# Tuning a minibinder against shikimate kinase

The target, shikimate kinase from Mycobacteriales: MGAVGFAPLCVFVGLPGSGKTTAGKRLSRALQLPFLDTDQVIEEQYGKSCGEVFAELGESAFREIEEDVVAECLAHHEGILALGGGAVLSSRTRTLLAEVPVIFLDISAAEGIRRTADTSTRPVLAAKDPAEHYRQLRRIRRPYYQEVADLTIRPEHRKPLDVIDGICAFLGRARLTADVDDD

The starting design, a 68-residue minibinder: MRRMSFREFFSEMKRAARSPMGDEELERFKRRTLEEYLESMGRSSDPEIRRLYEEFIRKLLEKRRRRR

Backbone model:
């Protein structure tokens, strides 16, 4: 057996509000495989939020850290992996992703704006025009998500189980559990 | 007949998309390999599964053409 394979079963990518973590945890339960999020790995390494790390080090340094974390996860994590929303900006990361099944959760700009408005303290404090900021973010990043994606899913207005069933079908897997919605 | 795993199918499609094959040869390889995989998994008659994989393959070929 060659050592050229990558460890994860699949990798989730998408913008904030696309539901990568939620879908990843549901798939993790459905297939009884571990879940890992690269943002969480960074946060555990630095003892603070990704936002704080980004603010302290600047974008260039943060992206270098992120590239190394992603490469390490792709090499060793035998389960479901979710990438931070900006990870695909790295060409090194995009090259590594070519060898593993990548699932893009593609939501509309309107739905993404709606979902992230509920998680922000105040849109004015976070950005002067949060809706336009989100559209710009989507415009810049969506071509990269499309470039790396092997399966694209529009999760809005779909039942969680139907999304999970579609992913399992693509991966040639059967669900091991019926209940993926437990809180 | 040996069962083809999803990982084998996935890897074969990715490798073929990067190969120097001509377009007609690649189309034949794509169709044959997909049929072999679906048959090995007992899913030859499932139109939703077939549609998922045909879209995957279509996007791979589009990405290949953009590199030119």
């Amino acid at each position: 057996m060659g050592a050229v394979g990558f460890a994860p079963l699949c990798v989730f990518v998408g913008l904030p509000g696309s539901g990568k973590t939620t879908a990843g945890k549901r798939l993790s339960r459905a297939l009884q495989l571990p879940f890992l999020d690269t943002d969480q790995v960074i946060e555990e390494q630095y003892g603070k939020s990704c936002g704080e790390v980004f603010a302290e080090l600047g974008e260039s340094a943060f992206r270098e850290i992120e590239e190394d974390v992603v490469a390490e996860c792709l090499a060793h994590h035998e389960g479901i992996l979710a990438l931070g929303g900006g990870a695909v900006l790295s060409s090194r990361t995009r090259t590594l992703l070519a060898e593993v099944p990548v699932i893009f959760l593609d939501i509309s700009a309107a739905e993404g704006i709606r979902r992230t408005a509920d998680t922000s303290t105040r849109p004015v404090l976070a950005a002067k025009d949060p809706a336009e900021h989100y559209r710009q973010l989507r415009r810049i990043r969506r071509p990269y998500y499309q470039e790396v994606a092997d399966l694209t899913i529009r999760p809005e207005h779909r039942k969680p189980l139907d999304v999970i069933d579609g992913i399992c079908a693509f991966l040639g897997r059967a669900r091991l559990t019926a209940d993926v919605d437990d809180d | 007949m040996r069962r083809m795993s999803f990982r084998e199918f996935f890897s074969e499609m990715k490798r073929a998309a990067r190969s120097p094959m001509g377009d007609e040869e690649l189309e034949r390889f794509k169709r044959r390999t997909l049929e072999e995989y679906l048959e090995s998994m007992g899913r030859s008659s499932d139109p939703e599964i077939r549609r998922l994989y045909e879209e995957f393959i279509r996007k791979l070929l589009e990405k290949r053409r953009r590199r030119r």

The site combines nonpolar target residues (Val100, Pro101, Ala169, Phe170, Leu171) with acidic ones (Glu99, Glu147, Asp150). The binder meets them mainly through its first and third helices.

Every structure and outcome here reflects a computational model's view of the interface, not a lab measurement.

## Variant 1

Problem: Which way does F6Y/F10V/K14E/L52M shift affinity?

Solution: Sharply downward, the model predicts, leaving no reliable pose. Binder Lys14 originally pairs with target Asp150, which glutamate could repel, while Val10 offers less packing surface than phenylalanine. The starting design stays.

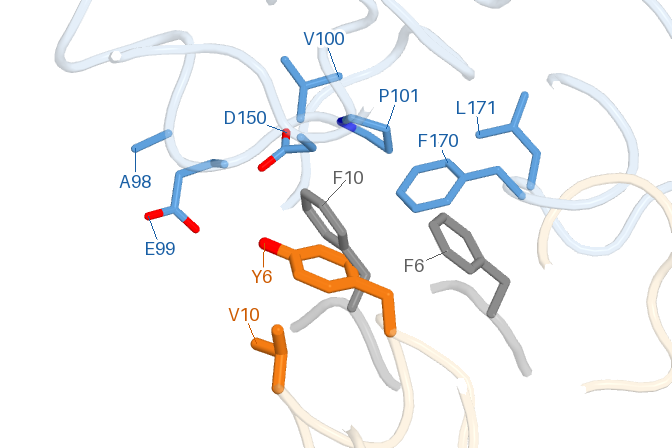
F6Y/F10V overlaid on the earlier pose near target Pro101 and Phe170, with old side chains gray, new ones orange and target residues blue. These views use one predicted model apiece and draw its polar contacts as dashes; the discussion ignores those that don't recur across predictions.

## Variant 2

Problem: Does F10L/L52K/Y53L hold the target more tightly?

Solution: Seemingly not; its predicted grip loosens greatly, and its placement is uncertain. Two interface rings disappear, including binder Tyr53, which hydrogen-bonds to the backbone of target Ala169 and Phe170.

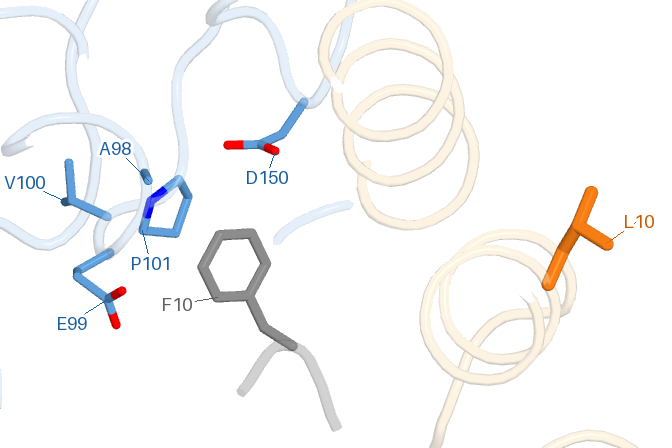
F10L overlaid on the earlier pose, beside target Val100 and Pro101.

## Variant 3

Problem: How does S11N/R32S/F56L bind compared with the best design so far?

Solution: Far more weakly in the prediction, with no dependable pose. Of the replaced residues, only Phe56 makes steady contact, against target Asp150 and Phe170, so its loss is the leading suspect.

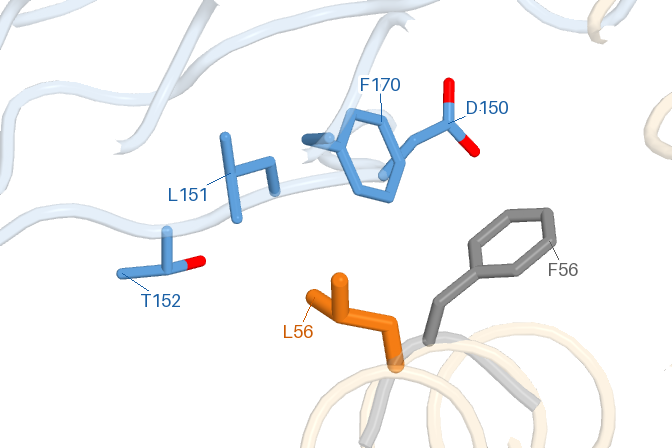
F56L overlaid on the earlier pose, beside target Asp150 and Phe170.

## Variant 4

Problem: In which direction does F10I/Y37H/Y53Q/K63I move affinity?

Solution: Downward; predicted affinity plunges, and no convincing pose emerges. Two interface rings go, and isoleucine's side chain cannot reproduce binder Lys63's hydrogen bonds to the target backbone.

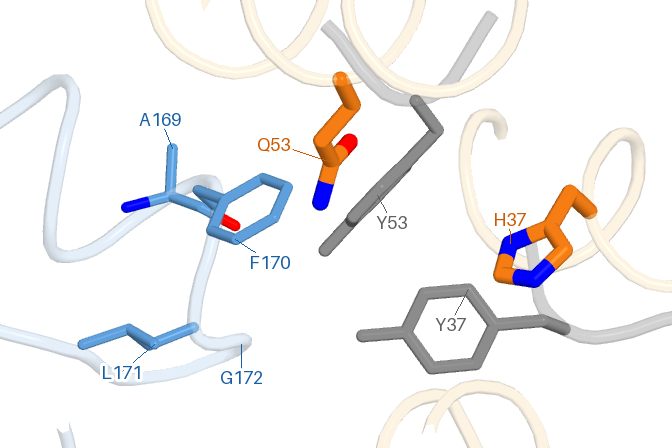
Y53Q/Y37H overlaid on the earlier pose, near target Phe170 and Gly172.

## Variant 5

Problem: Does R18K/Y37R/R43K/F56D tighten the binder's hold?

Solution: Apparently not; modelled binding is much weaker and the pose unresolved. Binder Asp56 would put a negative charge beside target Asp150, plausibly replacing ring packing with repulsion.

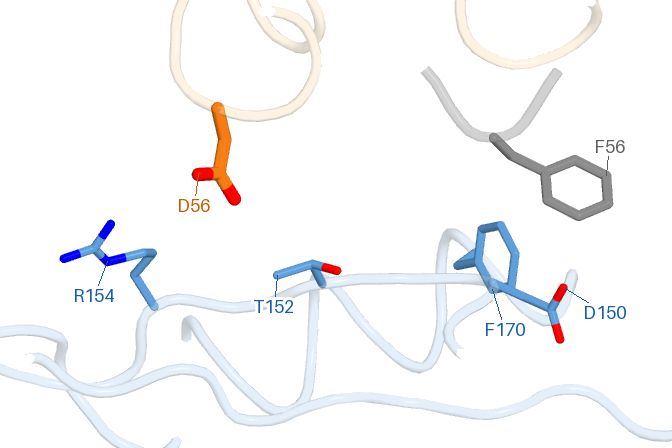
F56D overlaid on the earlier pose, near target Asp150 and Phe170.

## Variant 6

Problem: How does F6Y/I49Y/Y53W compare with the best design so far?

Solution: It is predicted to bind far more weakly, with no trustworthy placement. All three side chains grow around target residues Ala169 to Leu171, which may crowd that patch.

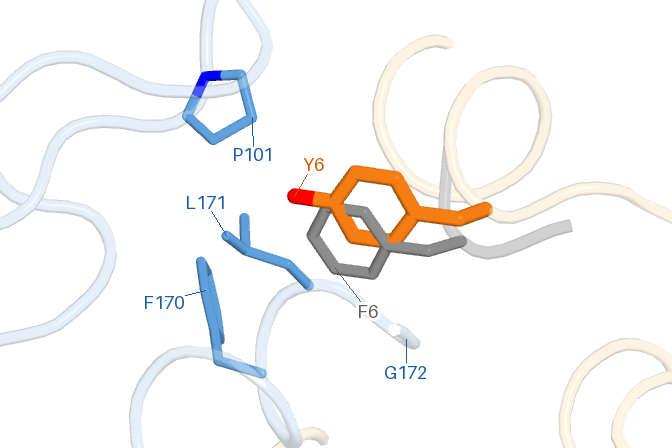
F6Y beside target Pro101, Phe170 and Leu171.

## Variant 7

Problem: Where does F10W/K14M/M41S/Y53W take affinity?

Solution: Steeply downward in the model, and the pose is uncertain. Methionine cannot keep binder Lys14's salt bridge to target Asp150, and the tryptophans may fit poorly.

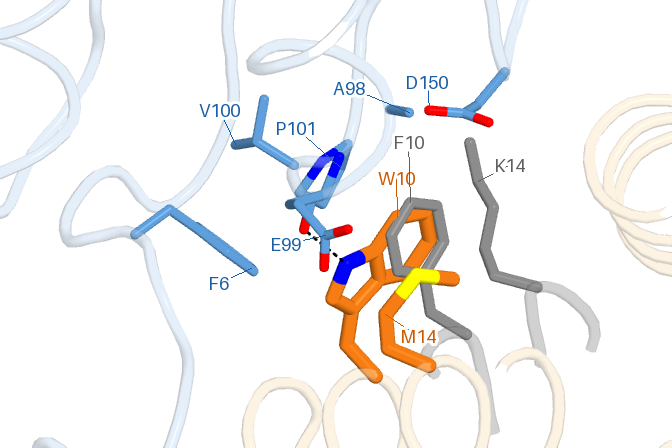
F10W/K14M near target Ala98, Pro101 and Asp150.

## Variant 8

Problem: Does R7Y/I49V/K59Q grip more tightly?

Solution: Seemingly not; its predicted grip stays similar. Binder Tyr7 loses arginine's hydrogen bond to the backbone of target Pro8, and binder Val49 only grazes target Ala169. Those contacts appear dispensable, but the starting design stays.

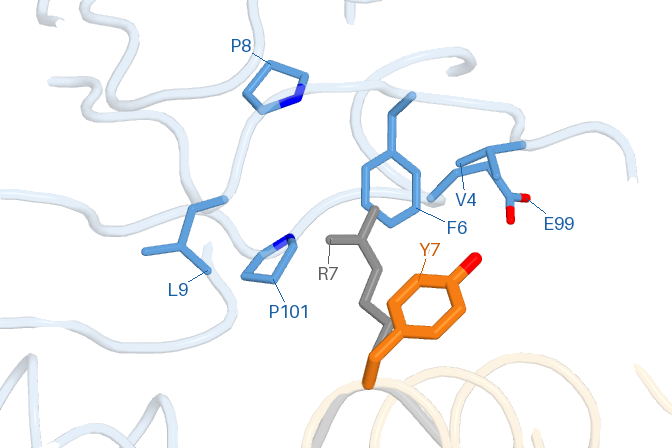
R7Y near target Val4 and Pro8.

## Variant 9

Problem: How does S45G/I49A/F56W bind relative to the best design so far?

Solution: More tightly, the model predicts. Binder Trp56 still rests against target Asp150 and Phe170 and adds a hydrogen bond to that aspartate, something its ring NH allows. This is the likeliest contributor, since binder Gly45 and Ala49 make no steady contact. All three mutations carry forward.

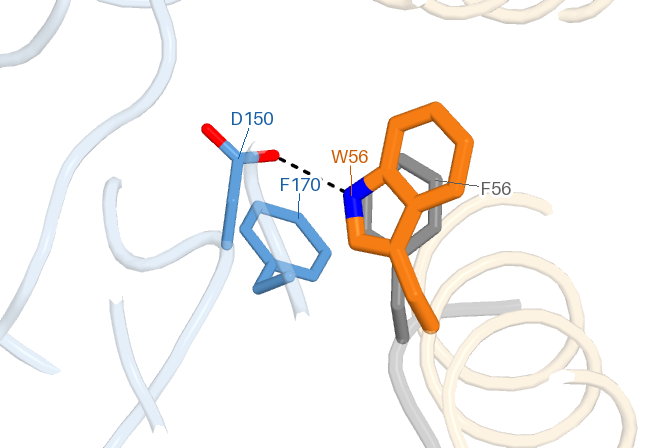
F56W with target Asp150 and Phe170.

## Variant 10

Problem: Which way does K30L/R32A/R64H shift affinity?

Solution: Upward; predicted affinity rises, and the mutations are kept. None of these positions steadily touches the target, before or after. Binder Leu52 shifts from target Ala169 to Gly166, and binder Lys63 loses a backbone hydrogen bond, but the contacts do not explain the gain.

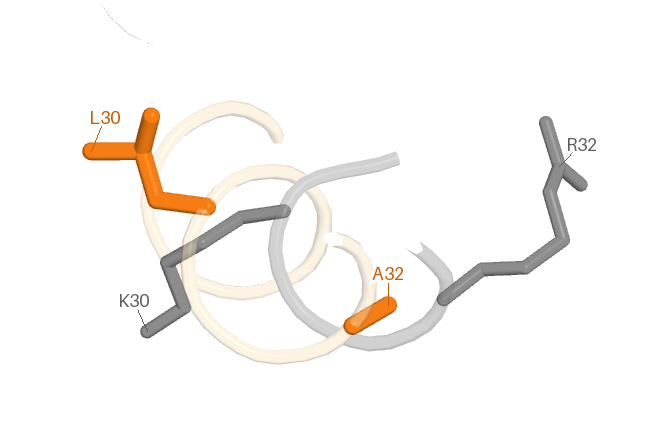
K30L/R32A, with no target residue close enough to draw.

## Variant 11

Problem: Does F6V/F10Y/Y53I hold on more tightly?

Solution: Seemingly not; its computed grip loosens greatly. Binder Tyr10 adds hydrogen bonds to target Val100 and Asp150. However, binder Val6 no longer reaches target Pro101 or Phe170, and binder Ile53 loses tyrosine's hydrogen bonds. The losses apparently outweigh the gains.

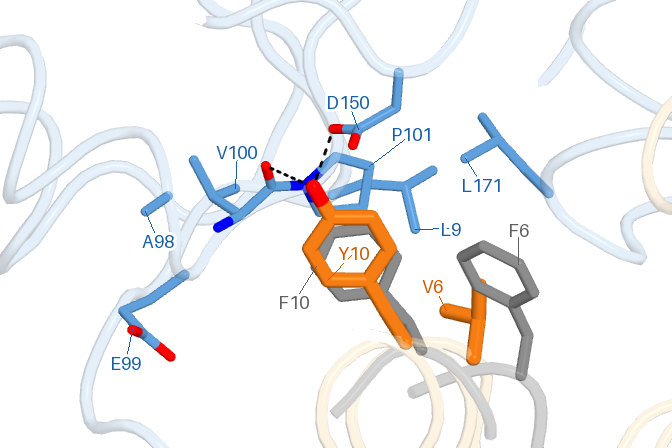
F10Y/F6V near target Val100, Asp150 and Leu171.

## Variant 12

Problem: How does E36Y/M41E/E48L/K63R fare against the best design so far?

Solution: It is expected to bind more tightly. Binder Arg63 hydrogen-bonds to the backbone of target Gln146, Glu147 and Ala149, where lysine reaches only Glu147. Arginine's broad tip suits such clustered carbonyls. Binder Leu48 also settles against target Ala169, so both may help. All four mutations carry forward.

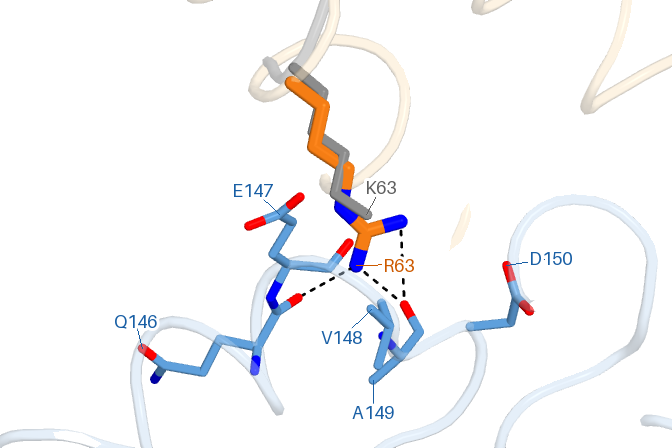
K63R beside target Gln146, Glu147 and Ala149.

## Variant 13

Problem: In which direction does F10L/R18G/W56N/K59Y move affinity?

Solution: Downward; predicted affinity drops sharply. Binder Leu10 loses target Val100, binder Gly18 gives up the salt bridge to target Glu99, and binder Asn56 no longer covers target Phe170. Binder Tyr59 trades a hydrogen bond to target Thr152 for packing, which apparently cannot compensate.

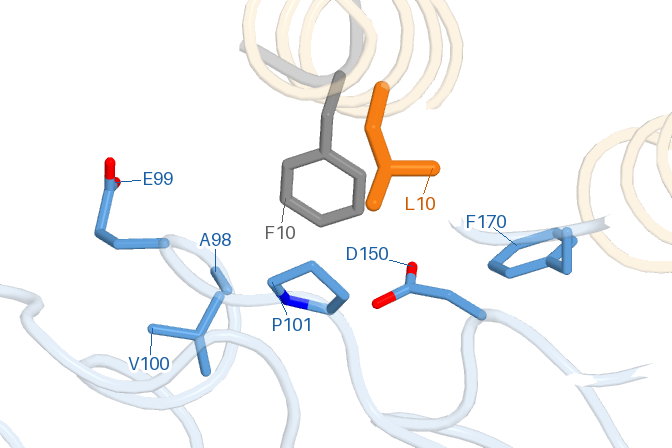
F10L near target Val100, Pro101 and Asp150.

## Variant 14

Problem: Does F6R/K14Y/A49R/R63M strengthen the grip?

Solution: Apparently not; predicted binding is far weaker, without a credible pose. Binder Arg6 brings charge to a nonpolar patch, while the salt bridge from Lys14 and hydrogen bonds from Arg63 are sacrificed. Any of these could contribute.

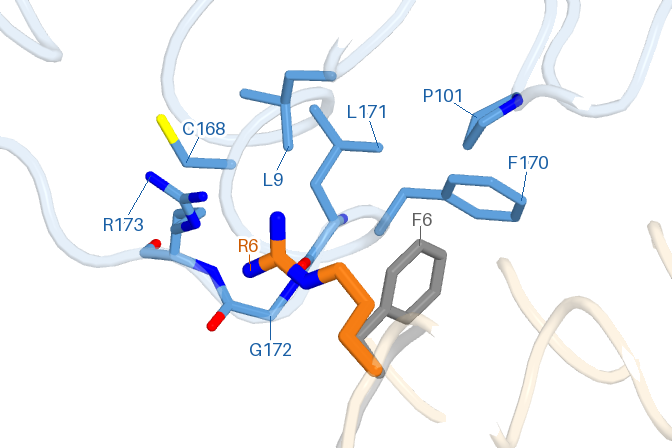
F6R overlaid on the earlier pose, near target Pro101, Phe170 and Leu171.

## Variant 15

Problem: How does A49I/W56F/R63K bind compared with the best design so far?

Solution: More weakly, by prediction. Restoring these starting residues removes hydrogen bonds to target Asp150, Gln146 and Ala149, and binder Leu48 loses its packing. This supports the value of binder Trp56 and Arg63 without isolating either.

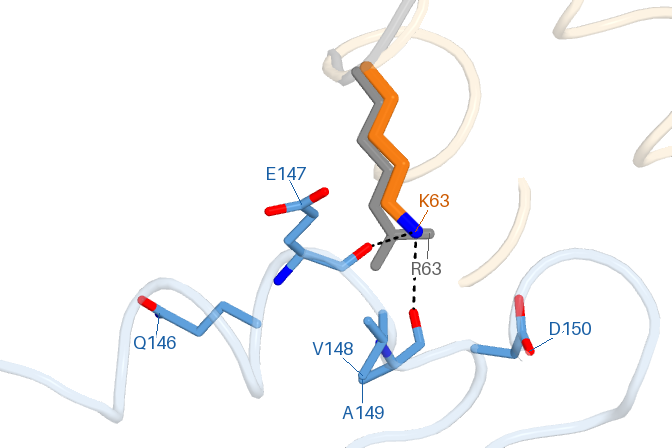
R63K beside target Gln146, Glu147 and Ala149.

## Variant 16

Problem: Where does F10V/K14M/W56N/K59R take affinity?

Solution: Far downward in the model, with no reliable placement. Binder Phe10, Lys14 and Trp56 all contact target Asp150, so replacing them together probably dismantles that part of the interface.

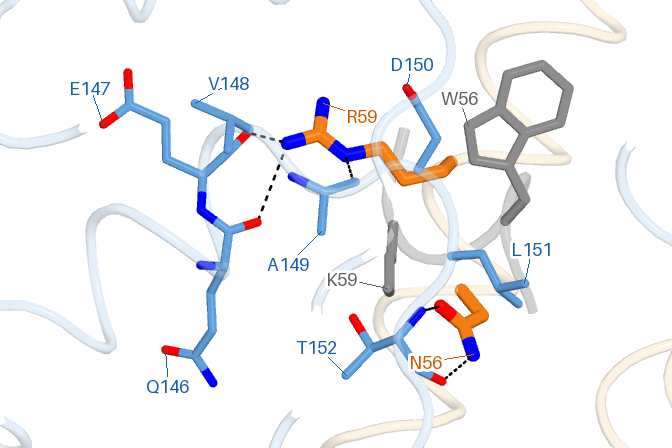
K59R/W56N near target Asp150 and Thr152.

## Variant 17

Problem: Does R43P/L48R/L52A/W56L hold the target more tightly?

Solution: Seemingly not; its predicted grip loosens. Binder Leu56 keeps its packing but cannot hydrogen-bond to target Asp150. Binder Pro43 loses a hydrogen bond to target Ala169, and binder Ala52 falls short of target Gly166. New contacts from binder Arg48 to target Asp165 and Gly166 seem insufficient.

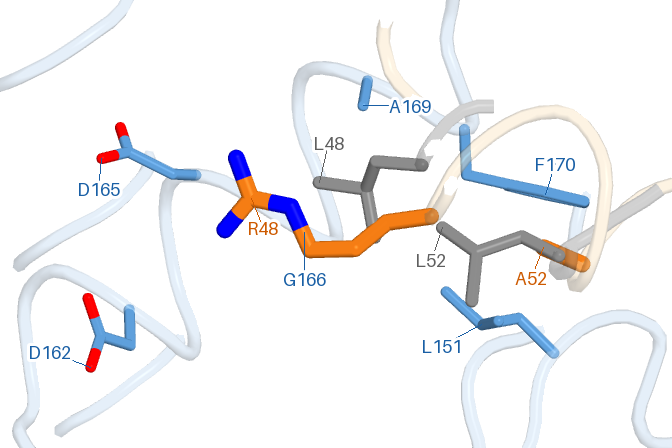
L52A/L48R near target Asp165, Gly166 and Phe170.

## What this target wants

The overall best is variant 12, which includes the mutations of variants 9 and 10 and is predicted to bind far better than the start.

Its sequence: MRRMSFREFFSEMKRAARSPMGDEELERFLRATLEYYLESEGRSGDPLARRLYEEWIRKLLERHRRRR

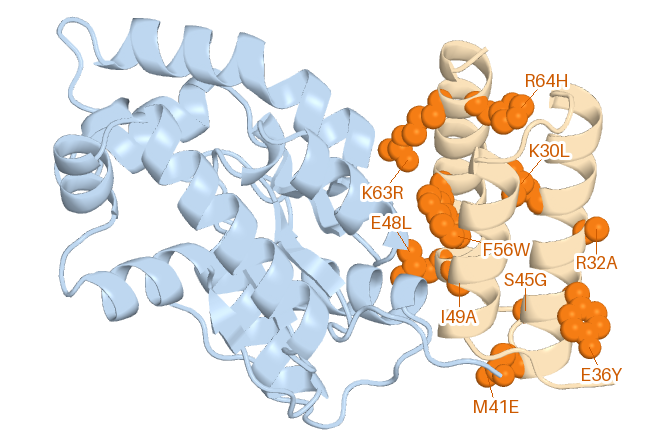
The final complex, with the target pale blue, the binder pale orange and side chains that differ from the start as orange spheres.

The predictions favor an aromatic binding face: Phe6 against target Pro101, Phe170 and Leu171; Phe10 against target Val100, Pro101 and Asp150; and Tyr53 against target Phe170, hydrogen-bonding to the nearby backbone. At binder position 56 they favor tryptophan, which both packs and hydrogen-bonds to target Asp150.

Around those rings, the favored design uses basic side chains: Lys14 for target Asp150, Arg18 for target Glu99, and Arg63 for the backbone around target Glu147. Binder Leu48 and Leu52 add nonpolar cover over target Ala169, Gly166 and Phe170. Binder positions 7 and 49 appear more forgiving.

The predictions argue against shrinking the interface rings, placing acids beside target Asp150, or assuming bigger is better at binder positions 6, 10 and 53. Because every variant combines mutations, each of these preferences remains an inference.